# Mutations in a minibinder against malonyl CoA-acyl carrier protein transacylase

The starting design was an 87-residue minibinder that laid two helices and their connecting loop against bacterial malonyl CoA-acyl carrier protein transacylase. All structures were modelled, so every effect on binding is a prediction, not a measurement.

Target sequence: MLAYLFPGQGSQVRGMGGDLFDEFPDHVALADDILGYSIKKLCLQDPDQQLNQTQYTQPALYVVNALSYFKQLKMDGPRPDFVCGHSLGEYNALLAAKVFDFGTGLKLVKMRGELMSRVRDGGMTAVLGLTITEIQNLLHQHGLHSIFIANYNTHTQIVISGPQKDLNHACSIFRENTSASCIPLKVSGAFHSPYMSEAQQQFSEFLEEFQFHVPAVPVIANLNASPYHPAVIRTNLSAQITHTVKWTSIIDYLLTHKGITLKEIGPGQVLSGLLASIKAARISRESIKSASV

Starting design: MSEEELQKLKKEFKKEIREFADFLYDYFNDDDDDDDGGGDINTLQQAITILDQFLIIAKSATLEELREIYKAFKGFDDGLRKFLKDF

Modelled complex:
């Protein structure tokens, strides 16, 4: 069995897409028309230093991921049995599952990026060396109810989101009580938290303008690490903005399938790195379990 | 004895990981550096994942394995610091 993994924000790099823009001129022309700017110029050159601003990052990654996927199909590459994507990358998984066409997906991602970019207060911090349970216990013990789990990237790489003062306070607590490391991320807001509720509400209204088809292959949702049900496509897409990206849970689900191959489709190797970390942690758990028997 | 050495070395290794994480934080929060918006974020995300990988494999390591892991980490630490200074 085969799963394709589509990367999200954090995977973008100047030069991404390479020759793909010349290989798919009709898709590029459509993207430029929808966006009102040259997607090729943004991705390859980034002359105005916009690629790391989420309203540009999201369309740029969507297009590059999509062209990478179409290249795979054009070369008679294998068809996936599962598809998933990290945050923005879930839209590429839905595209691959034929839930919507390329143009529709780009319109959705454009609006998603614009709405999320308007929420400027707060931030995100990567916490290394603690599990979700350990983080949640420490946050509860110290009354930090304003901090939420944004990404469950590996068993011990957890991204938290909230007001910057509270993130700093949480990190002080983690450093004083554990050997954990905290690394603030360069993002404009507290993504994947209740602080995005206005963006979620406005995006939910926008989603009513579109029709969505039944997924042609299972799309494993960030929201609950389970295949999309056709009846809840709009609900899942809007709720994703305010809820944890359960990436570790998705990968664990896929790895229960014997002999499955997982392949990252898009720029960089961020998801391949997360996969390696998750596999390494599973091997360690298996070694401990065998010693206990 | 060997278990005591192992736990001491694990503590030292985690301290080195934390010091490197602090370096990443200081480097990427330096507001004076505007020269490569796209590349810097990808480098940060990759470094975060590599630190996580080092912590994961060190957790169940034997003393001899941890010495090799620590040596590999020092090579990564030195290499990335040099790479970032060359920008």
């Amino acid at each position: 069995m085969l799963a394709y993994l589509f990367p999200g924000q954090g995977s973008q790099v100047r030069g991404m897409g390479g020759d793909l823009f010349d290989e798919f001129p009709d898709h590029v022309a459509l993207a430029d028309d929808i966006l009102g700017y040259s997607i090729k110029k943004l991705c390859l050159q980034d002359p105005d230093q916009q690629l790391n601003q989420t309203q540009y990052t999201q369309p740029a990654l969507y297009v590059v991921n999509a062209l990478s996927y179409f290249k795979q199909l054009k070369m008679d590459g294998p068809r996936p049995d599962f598809v998933c994507g990290h945050s923005l990358g879930e839209y590429n998984a839905l595209l691959a599952a034929k839930v919507f066409d390329f143009g529709t997906g780009l319109k959705l991602v454009k609006m998603r990026g614009e709405l999320m970019s308007r929420v400027r207060d707060g931030g995100m911090t990567a916490v290394l060396g603690l599990t979700i349970t350990e983080i949640q216990n420490l946050l509860h013990q110290h009354g930090l109810h304003s901090i939420f789990i944004a990404n469950y990237n590996t068993h011990t790489q957890i991204v938290i989101s909230g007001p910057q003062k509270d993130l700093n306070h949480a990190c002080s607590i983690f450093r004083e009580n554990t050997s954990a490391s905290c690394i603030p991320l360069k993002v404009s807001g507290a993504f994947h938290s209740p602080y995005m509720s206005e963006a979620q509400q406005q995006f939910s209204e926008f989603l009513e303008e579109f029709q969505f088809h039944v997924p042609a292959v299972p799309v494993i949702a960030n929201l609950n690490a389970s295949p999309y049900h056709p009846a809840v496509i709009r609900t899942n897409l809007s709720a994703q903005i305010t809820h944890t990206v359960k990436w570790t849970s998705i990968i664990d689900y896929l790895l229960t399938h014997k002999g499955i191959t997982l392949k990252e489709i898009g720029p960089g190797q961020v998801l391949s790195g997360l996969l390696a970390s998750i596999k390494a942690a599973r091997i360690s758990r298996e070694s401990i379990k065998s010693a206990s028997v | 004895m060997s278990e005591e050495e192992l736990q001491k070395l694990k503590k030292e290794f985690k301290k080195e990981i934390r010091e490197f994480a602090d370096f990443l934080y200081d480097y990427f929060n330096d507001d004076d550096d505007d020269d490569d918006g796209g590349g810097d974020i990808n480098t940060l995300q990759q470094a975060i994942t590599i630190l996580d990988q080092f912590l994961i494999i060190a957790k169940s390591a034997t003393l001899e394995e941890l010495r090799e892991i620590y040596k590999a980490f020092k090579g990564f630490d030195d290499g990335l610091r040099k790479f970032l200074k060359d920008f």

The binder's first helix followed target residues Arg175 to Lys186, and its loop reached target Arg14 and Asn52. The second helix crossed target Leu128 and Gln157 and lay against the target helix carrying Ser277.

## I41F, L55K and S60A

Binder Ile41 and Leu55 rested on target Asn52 and Leu128, respectively, while Ser60 grazed target Ser284. The mutant was dropped, with much worse predicted binding. Phe41 met target Gly10, Gln12 and Lys186, Lys55 hydrogen-bonded to the target's Ser179 backbone, and Ala60 grazed target Ile288. Binder Arg18 lost hydrogen bonds nearby, possibly through competition from the positively charged lysine.

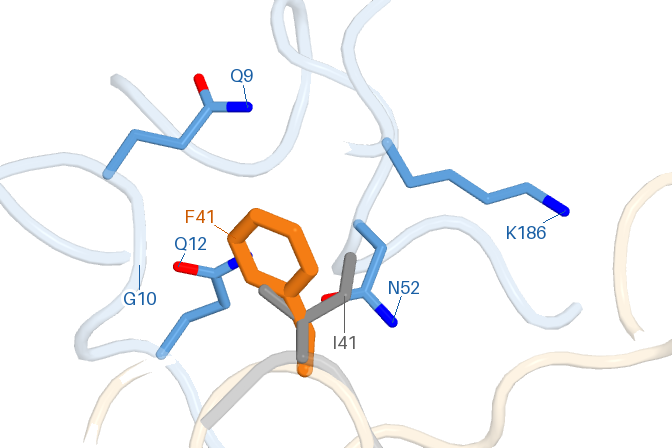
I41F beside target Gly10, Gln12, Asn52 and Lys186, with the old side chain gray, the new one orange and target residues blue. In every panel, a dashed line is a polar contact in that particular model; a bond that most other predictions lack is treated as absent in the text.

## L24I and Y25L

Binder Leu24 brushed target Ile183, and Tyr25 lay against target Pro184. With these mutations, predicted binding fell sharply. No reliable pose emerged, so loss of aromatic packing on the proline is only a possible cause.

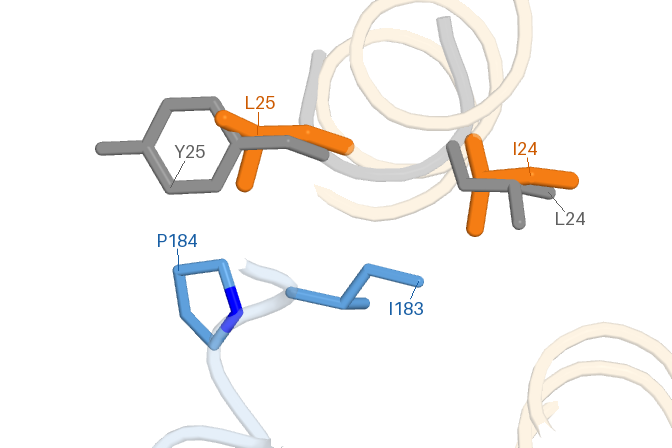
Y25L and L24I with target Ile183 and Pro184.

## D52E and L55V

Binder Asp52 hydrogen-bonded to target Thr154 and Thr156, while Leu55 covered target Leu128. Relative to the starting design, the mutant was predicted to bind far worse. It could not be placed with confidence, leaving no contacts to implicate either the longer acid or the shorter, branched valine.

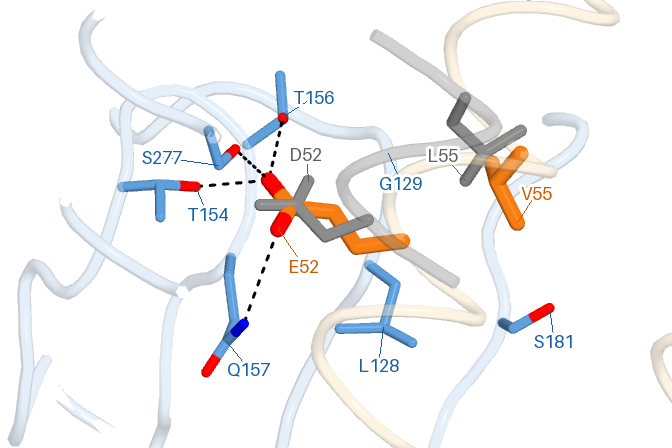
D52E and L55V with target Leu128, Thr154 and Thr156.

## K14Q and F28M

Binder Lys14 leaned on target Ser179, and the Phe28 backbone hydrogen-bonded to target Lys186. Computed affinity declined. Gln14 made little contact, and Met28 lay along target Pro184 to Lys186 without the backbone bond, so the added packing apparently did not cover the losses.

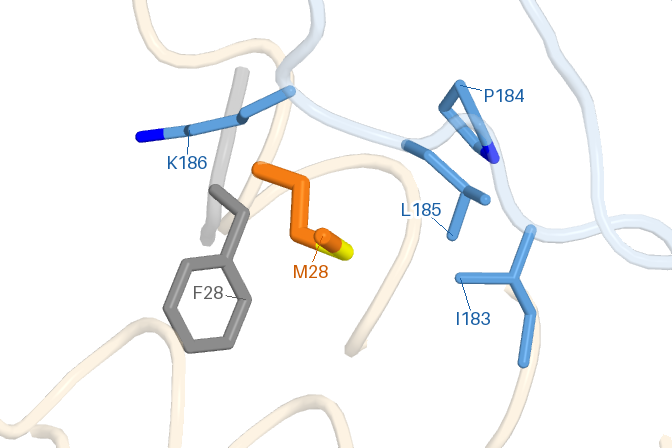
F28M with target Pro184, Leu185 and Lys186.

## Q53H and I56V

Binder Gln53 hydrogen-bonded to the target's Gly273 backbone, and Ile56 touched target Ser277, Ala280 and Ala281. The mutant was predicted to bind better and became the best design so far. His53 met target Ala276, Val56 retained both alanine contacts, and binder His53 and Asp52 each hydrogen-bonded to target Ser277. Better pairing of that hydroxyl may explain the gain.

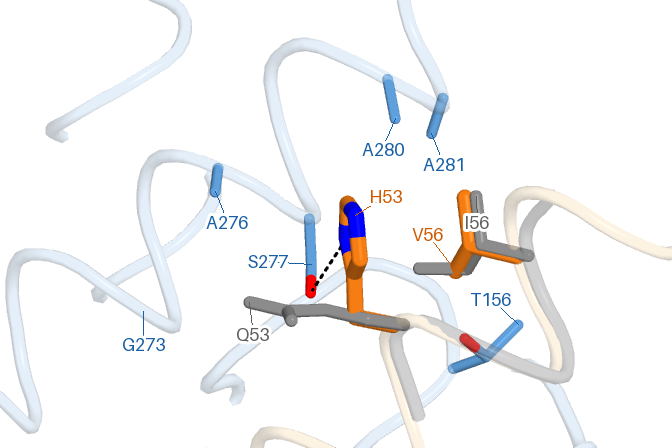
I56V and Q53H with target Ala276, Ser277, Ala280 and Ala281.

## N29F and D52N

Binder Asn29 skimmed target Pro184, while Asp52 bonded to target Thr154, Thr156 and Ser277. With both mutations, modelled binding was diminished. Phe29 covered target Pro184 to Lys186, and binder Asn52 kept the threonine bonds but not the serine bond. These contacts did not clearly explain the decline.

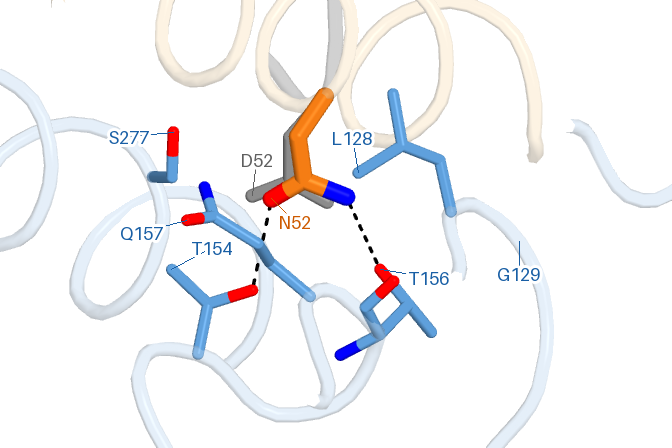
D52N with target Thr154, Thr156 and Ser277.

## G38P and D52N

Binder Gly38 lightly touched target Gln12 to Arg14 and Asn52, and binder Asp52 held the same hydroxyl groups as before. Relative to the best design so far, predicted binding was about equal, and neither mutation was kept. Pro38 had no lasting contact, while binder Asn52 again engaged both target threonines, suggesting that the charge was dispensable.

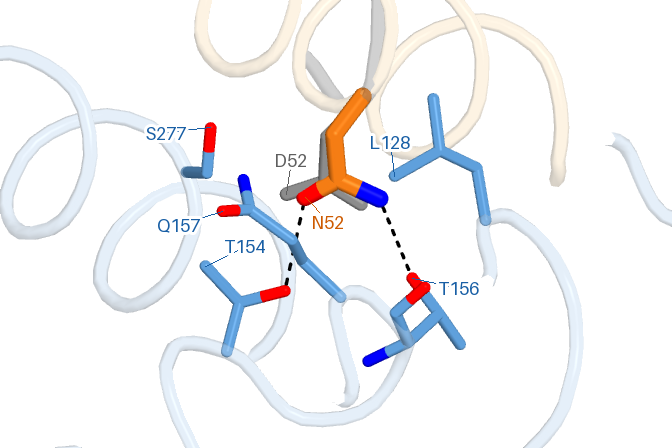
D52N with target Thr154, Thr156 and Gln157.

## I17Q, R18N and I41L

Binder Arg18 hydrogen-bonded to the backbone of target Arg175, Thr178, Ser179 and Ala180. Ile17 grazed target Ser181, and Ile41 touched target Gly10, Asn52 and Lys186. Predicted affinity dropped. Gln17 gained bonds to target Ser179 and Ser181, but Asn18 and Leu41 scarcely reached the target. Asparagine was probably too short to replace the arginine's network.

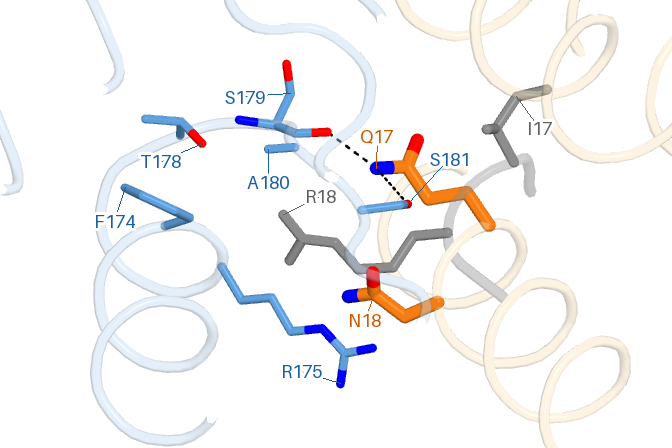
R18N and I17Q with target Arg175 and Thr178 to Ser181.

## R18A, L24M and I57F

Binder Arg18 held that backbone network, while Leu24 and Ile57 skirted target Ile183 and Ala280, respectively. The mutant was discarded, with far weaker predicted binding. Met24 and Phe57 packed more closely on those partners, but Ala18 merely brushed target Ser181. Losing the guanidinium group's hydrogen bonds likely outweighed the extra packing.

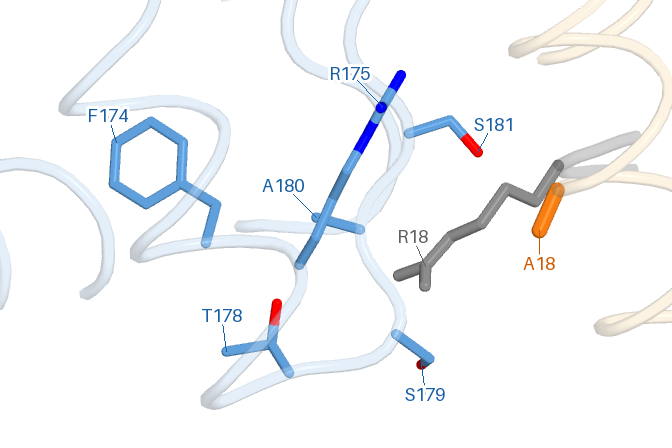
R18A with target Arg175 and Thr178 to Ser181.

## N29F, G38P and T49N

Binder Asn29 and Gly38 made only glancing contacts, and Thr49 sat against target Gly273 and Leu274. With these mutations, modelled binding was enhanced, and all three were carried forward. Asn49 hydrogen-bonded to target Gln157 and the Val270 backbone, Phe29 covered target Pro184 to Lys186, and Pro38 had no steady partner. N29F and G38P had each brought no gain alongside D52N, so the new amide is a plausible contributor, although it was never tested alone.

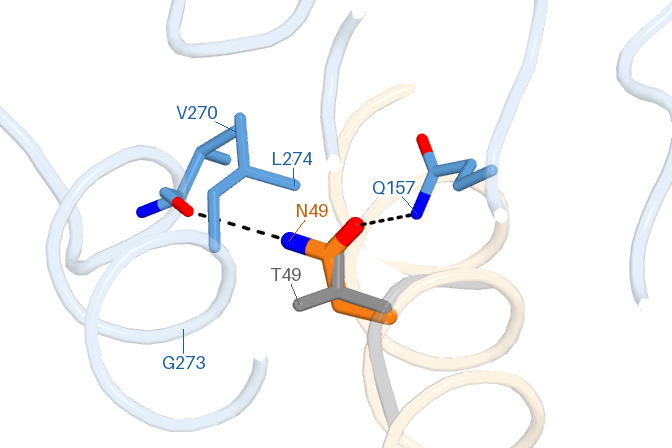
T49N with target Gln157, Val270, Gly273 and Leu274.

## R18Q, D35N and P38H

Binder Arg18 still gripped the target backbone, whereas Asp35 and Pro38 lacked stable contacts. Compared with the best design so far, the mutant was expected to bind worse. Gln18 bonded to target Ser181 instead, His38 reached target Gln49, and Asn35 stayed free. The missing arginine network was again the likely cost.

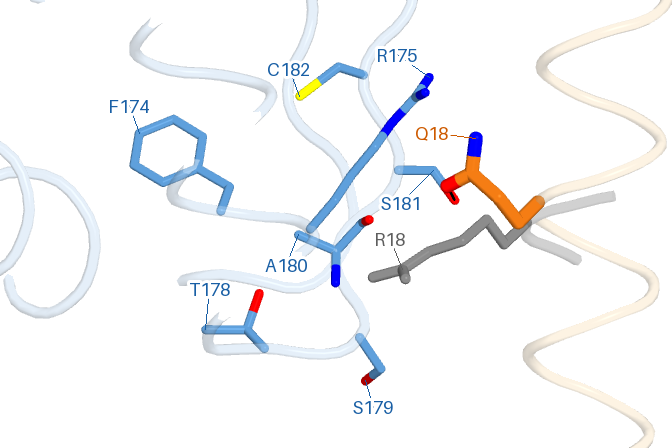
R18Q with target Arg175, Thr178, Ala180 and Ser181.

## Q45F and N49D

Binder Gln45 touched target Val270, and Asn49 bonded to that residue's backbone and to target Gln157. Computed affinity decreased. Phe45 met target Gly10 and Leu185, while Asp49 kept the Gln157 bond but lost the backbone bond, perhaps because a carboxylate cannot donate hydrogen as an amide does.

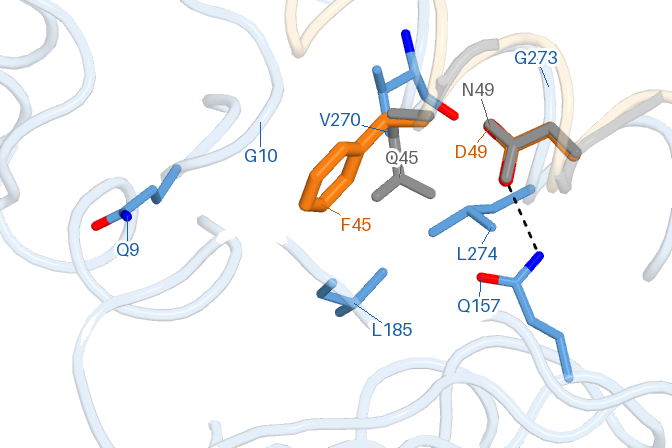
N49D and Q45F with target Gly10, Gln157, Leu185 and Val270.

## I17T, F29S and D52Q

Binder Ile17 grazed target Ser181, Phe29 covered target Pro184 to Lys186, and Asp52 bonded to target Thr154 and Thr156. The mutant was set aside, with weaker predicted binding. Thr17 remained marginal and Gln52 kept both bonds, but Ser29 had no steady contact. Lost aromatic packing may have contributed, as may the loss of binder His53's bond to target Ser277.

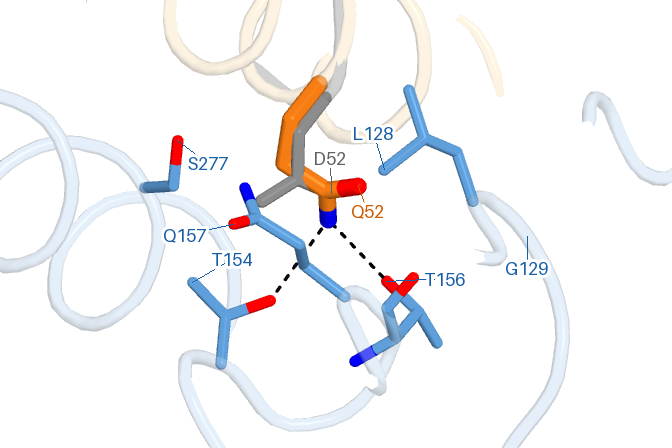
D52Q with target Thr154, Thr156 and Ser277.

## F13L and V56I

Binder Phe13 had no regular target partner, and Val56 rested on target Ala280 and Ala281. With these mutations, modelled binding appeared unaffected, and neither was retained. Leu13 stayed disengaged and Ile56 added contact with target Ser277, suggesting that either branched residue suited position 56.

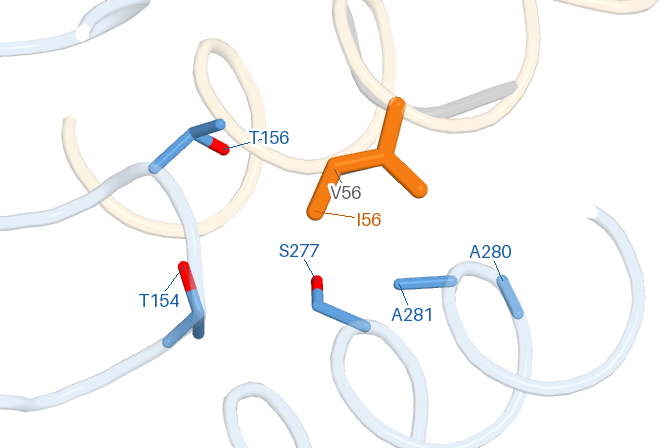
V56I with target Ser277, Ala280 and Ala281.

## G39N and K59E

Neither Gly39 nor Lys59 of the binder touched the target consistently. Relative to the best design so far, the mutant was predicted to bind better, and it took that place. Asn39 lay against target Val13 and hydrogen-bonded to the target's Arg14 backbone, while the binder's Pro38 backbone bonded to target Asn52. Anchoring the loop probably helped, although Glu59, still without a partner, could have acted through its charge.

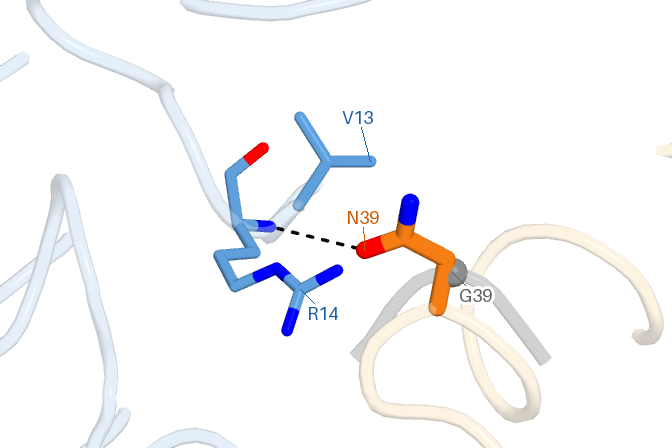
G39N with target Val13 and Arg14.

## I41S and D52N

Binder Ile41 contacted target Asn52 and Lys186, and binder Asp52 bonded to target Thr154 and Thr156. Predicted affinity was essentially unchanged, and the mutant was not kept. Ser41 made only faint contact, while binder Asn52 preserved the threonine bonds, again suggesting that hydrogen bonding mattered more than charge.

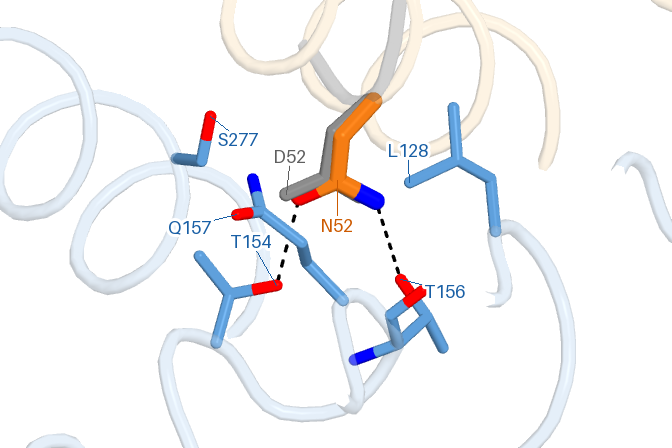
D52N with target Thr154, Thr156 and Gln157.

## I17V and I41S

Binder Ile17 brushed target Ser181, and Ile41 lay against target Asn52 and Lys186. The mutant showed no predicted gain or loss and was not carried forward. Val17 and Ser41 both touched the target only lightly, so the packing at position 41 seemed to contribute little.

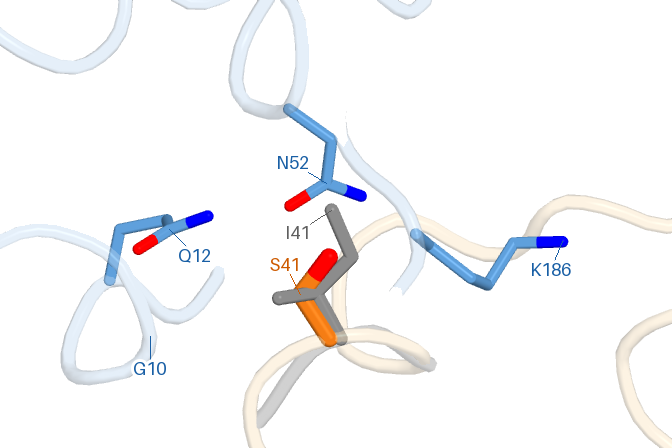
I41S with target Gly10, Gln12, Asn52 and Lys186.

## The design carrying N29F, G38P, G39N, T49N, Q53H, I56V and K59E

The best design overall combined these seven mutations and was predicted to bind far better than the start, with a confidently modelled interface.

Final design: MSEEELQKLKKEFKKEIREFADFLYDYFFDDDDDDDGPNDINTLQQAINILDHFLVIAESATLEELREIYKAFKGFDDGLRKFLKDF

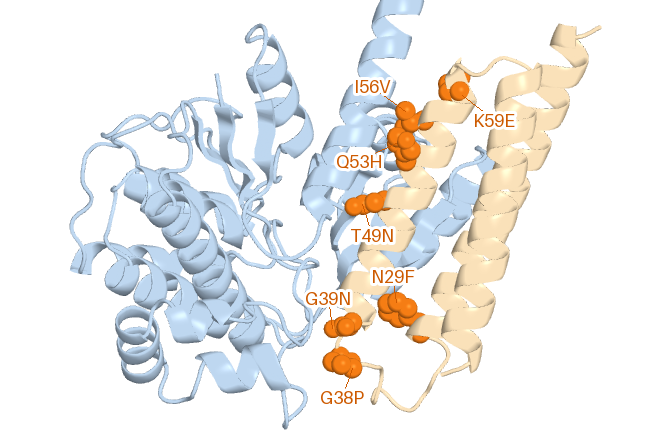
The final complex, with the target pale blue, the binder pale orange and side chains that differ from the start as orange spheres.

On the binder's first helix, the predictions favored Arg18, a long hydrogen-bond donor to the target backbone around Thr178, and aromatics at 25, 28 and 29 along target Pro184 to Lys186. In the loop, they favored Asn39 beside target Val13 and Arg14.

On the second helix, they favored polar groups: Asn49 facing target Gln157 and Val270, aspartate or asparagine at 52 facing target Thr154 and Thr156, and His53 facing target Ser277. Nonpolar binder residues flanked these, with Leu51 and Leu55 on target Leu128 and valine or isoleucine at 56 on target Ala280 and Ala281. Position 41 tolerated serine.

The predictions disfavored mutants that shortened binder Arg18, removed those aromatics, replaced Leu55, lengthened residue 52 or put an acid at 49. Because mutations came in groups, each of these preferences remains an inference.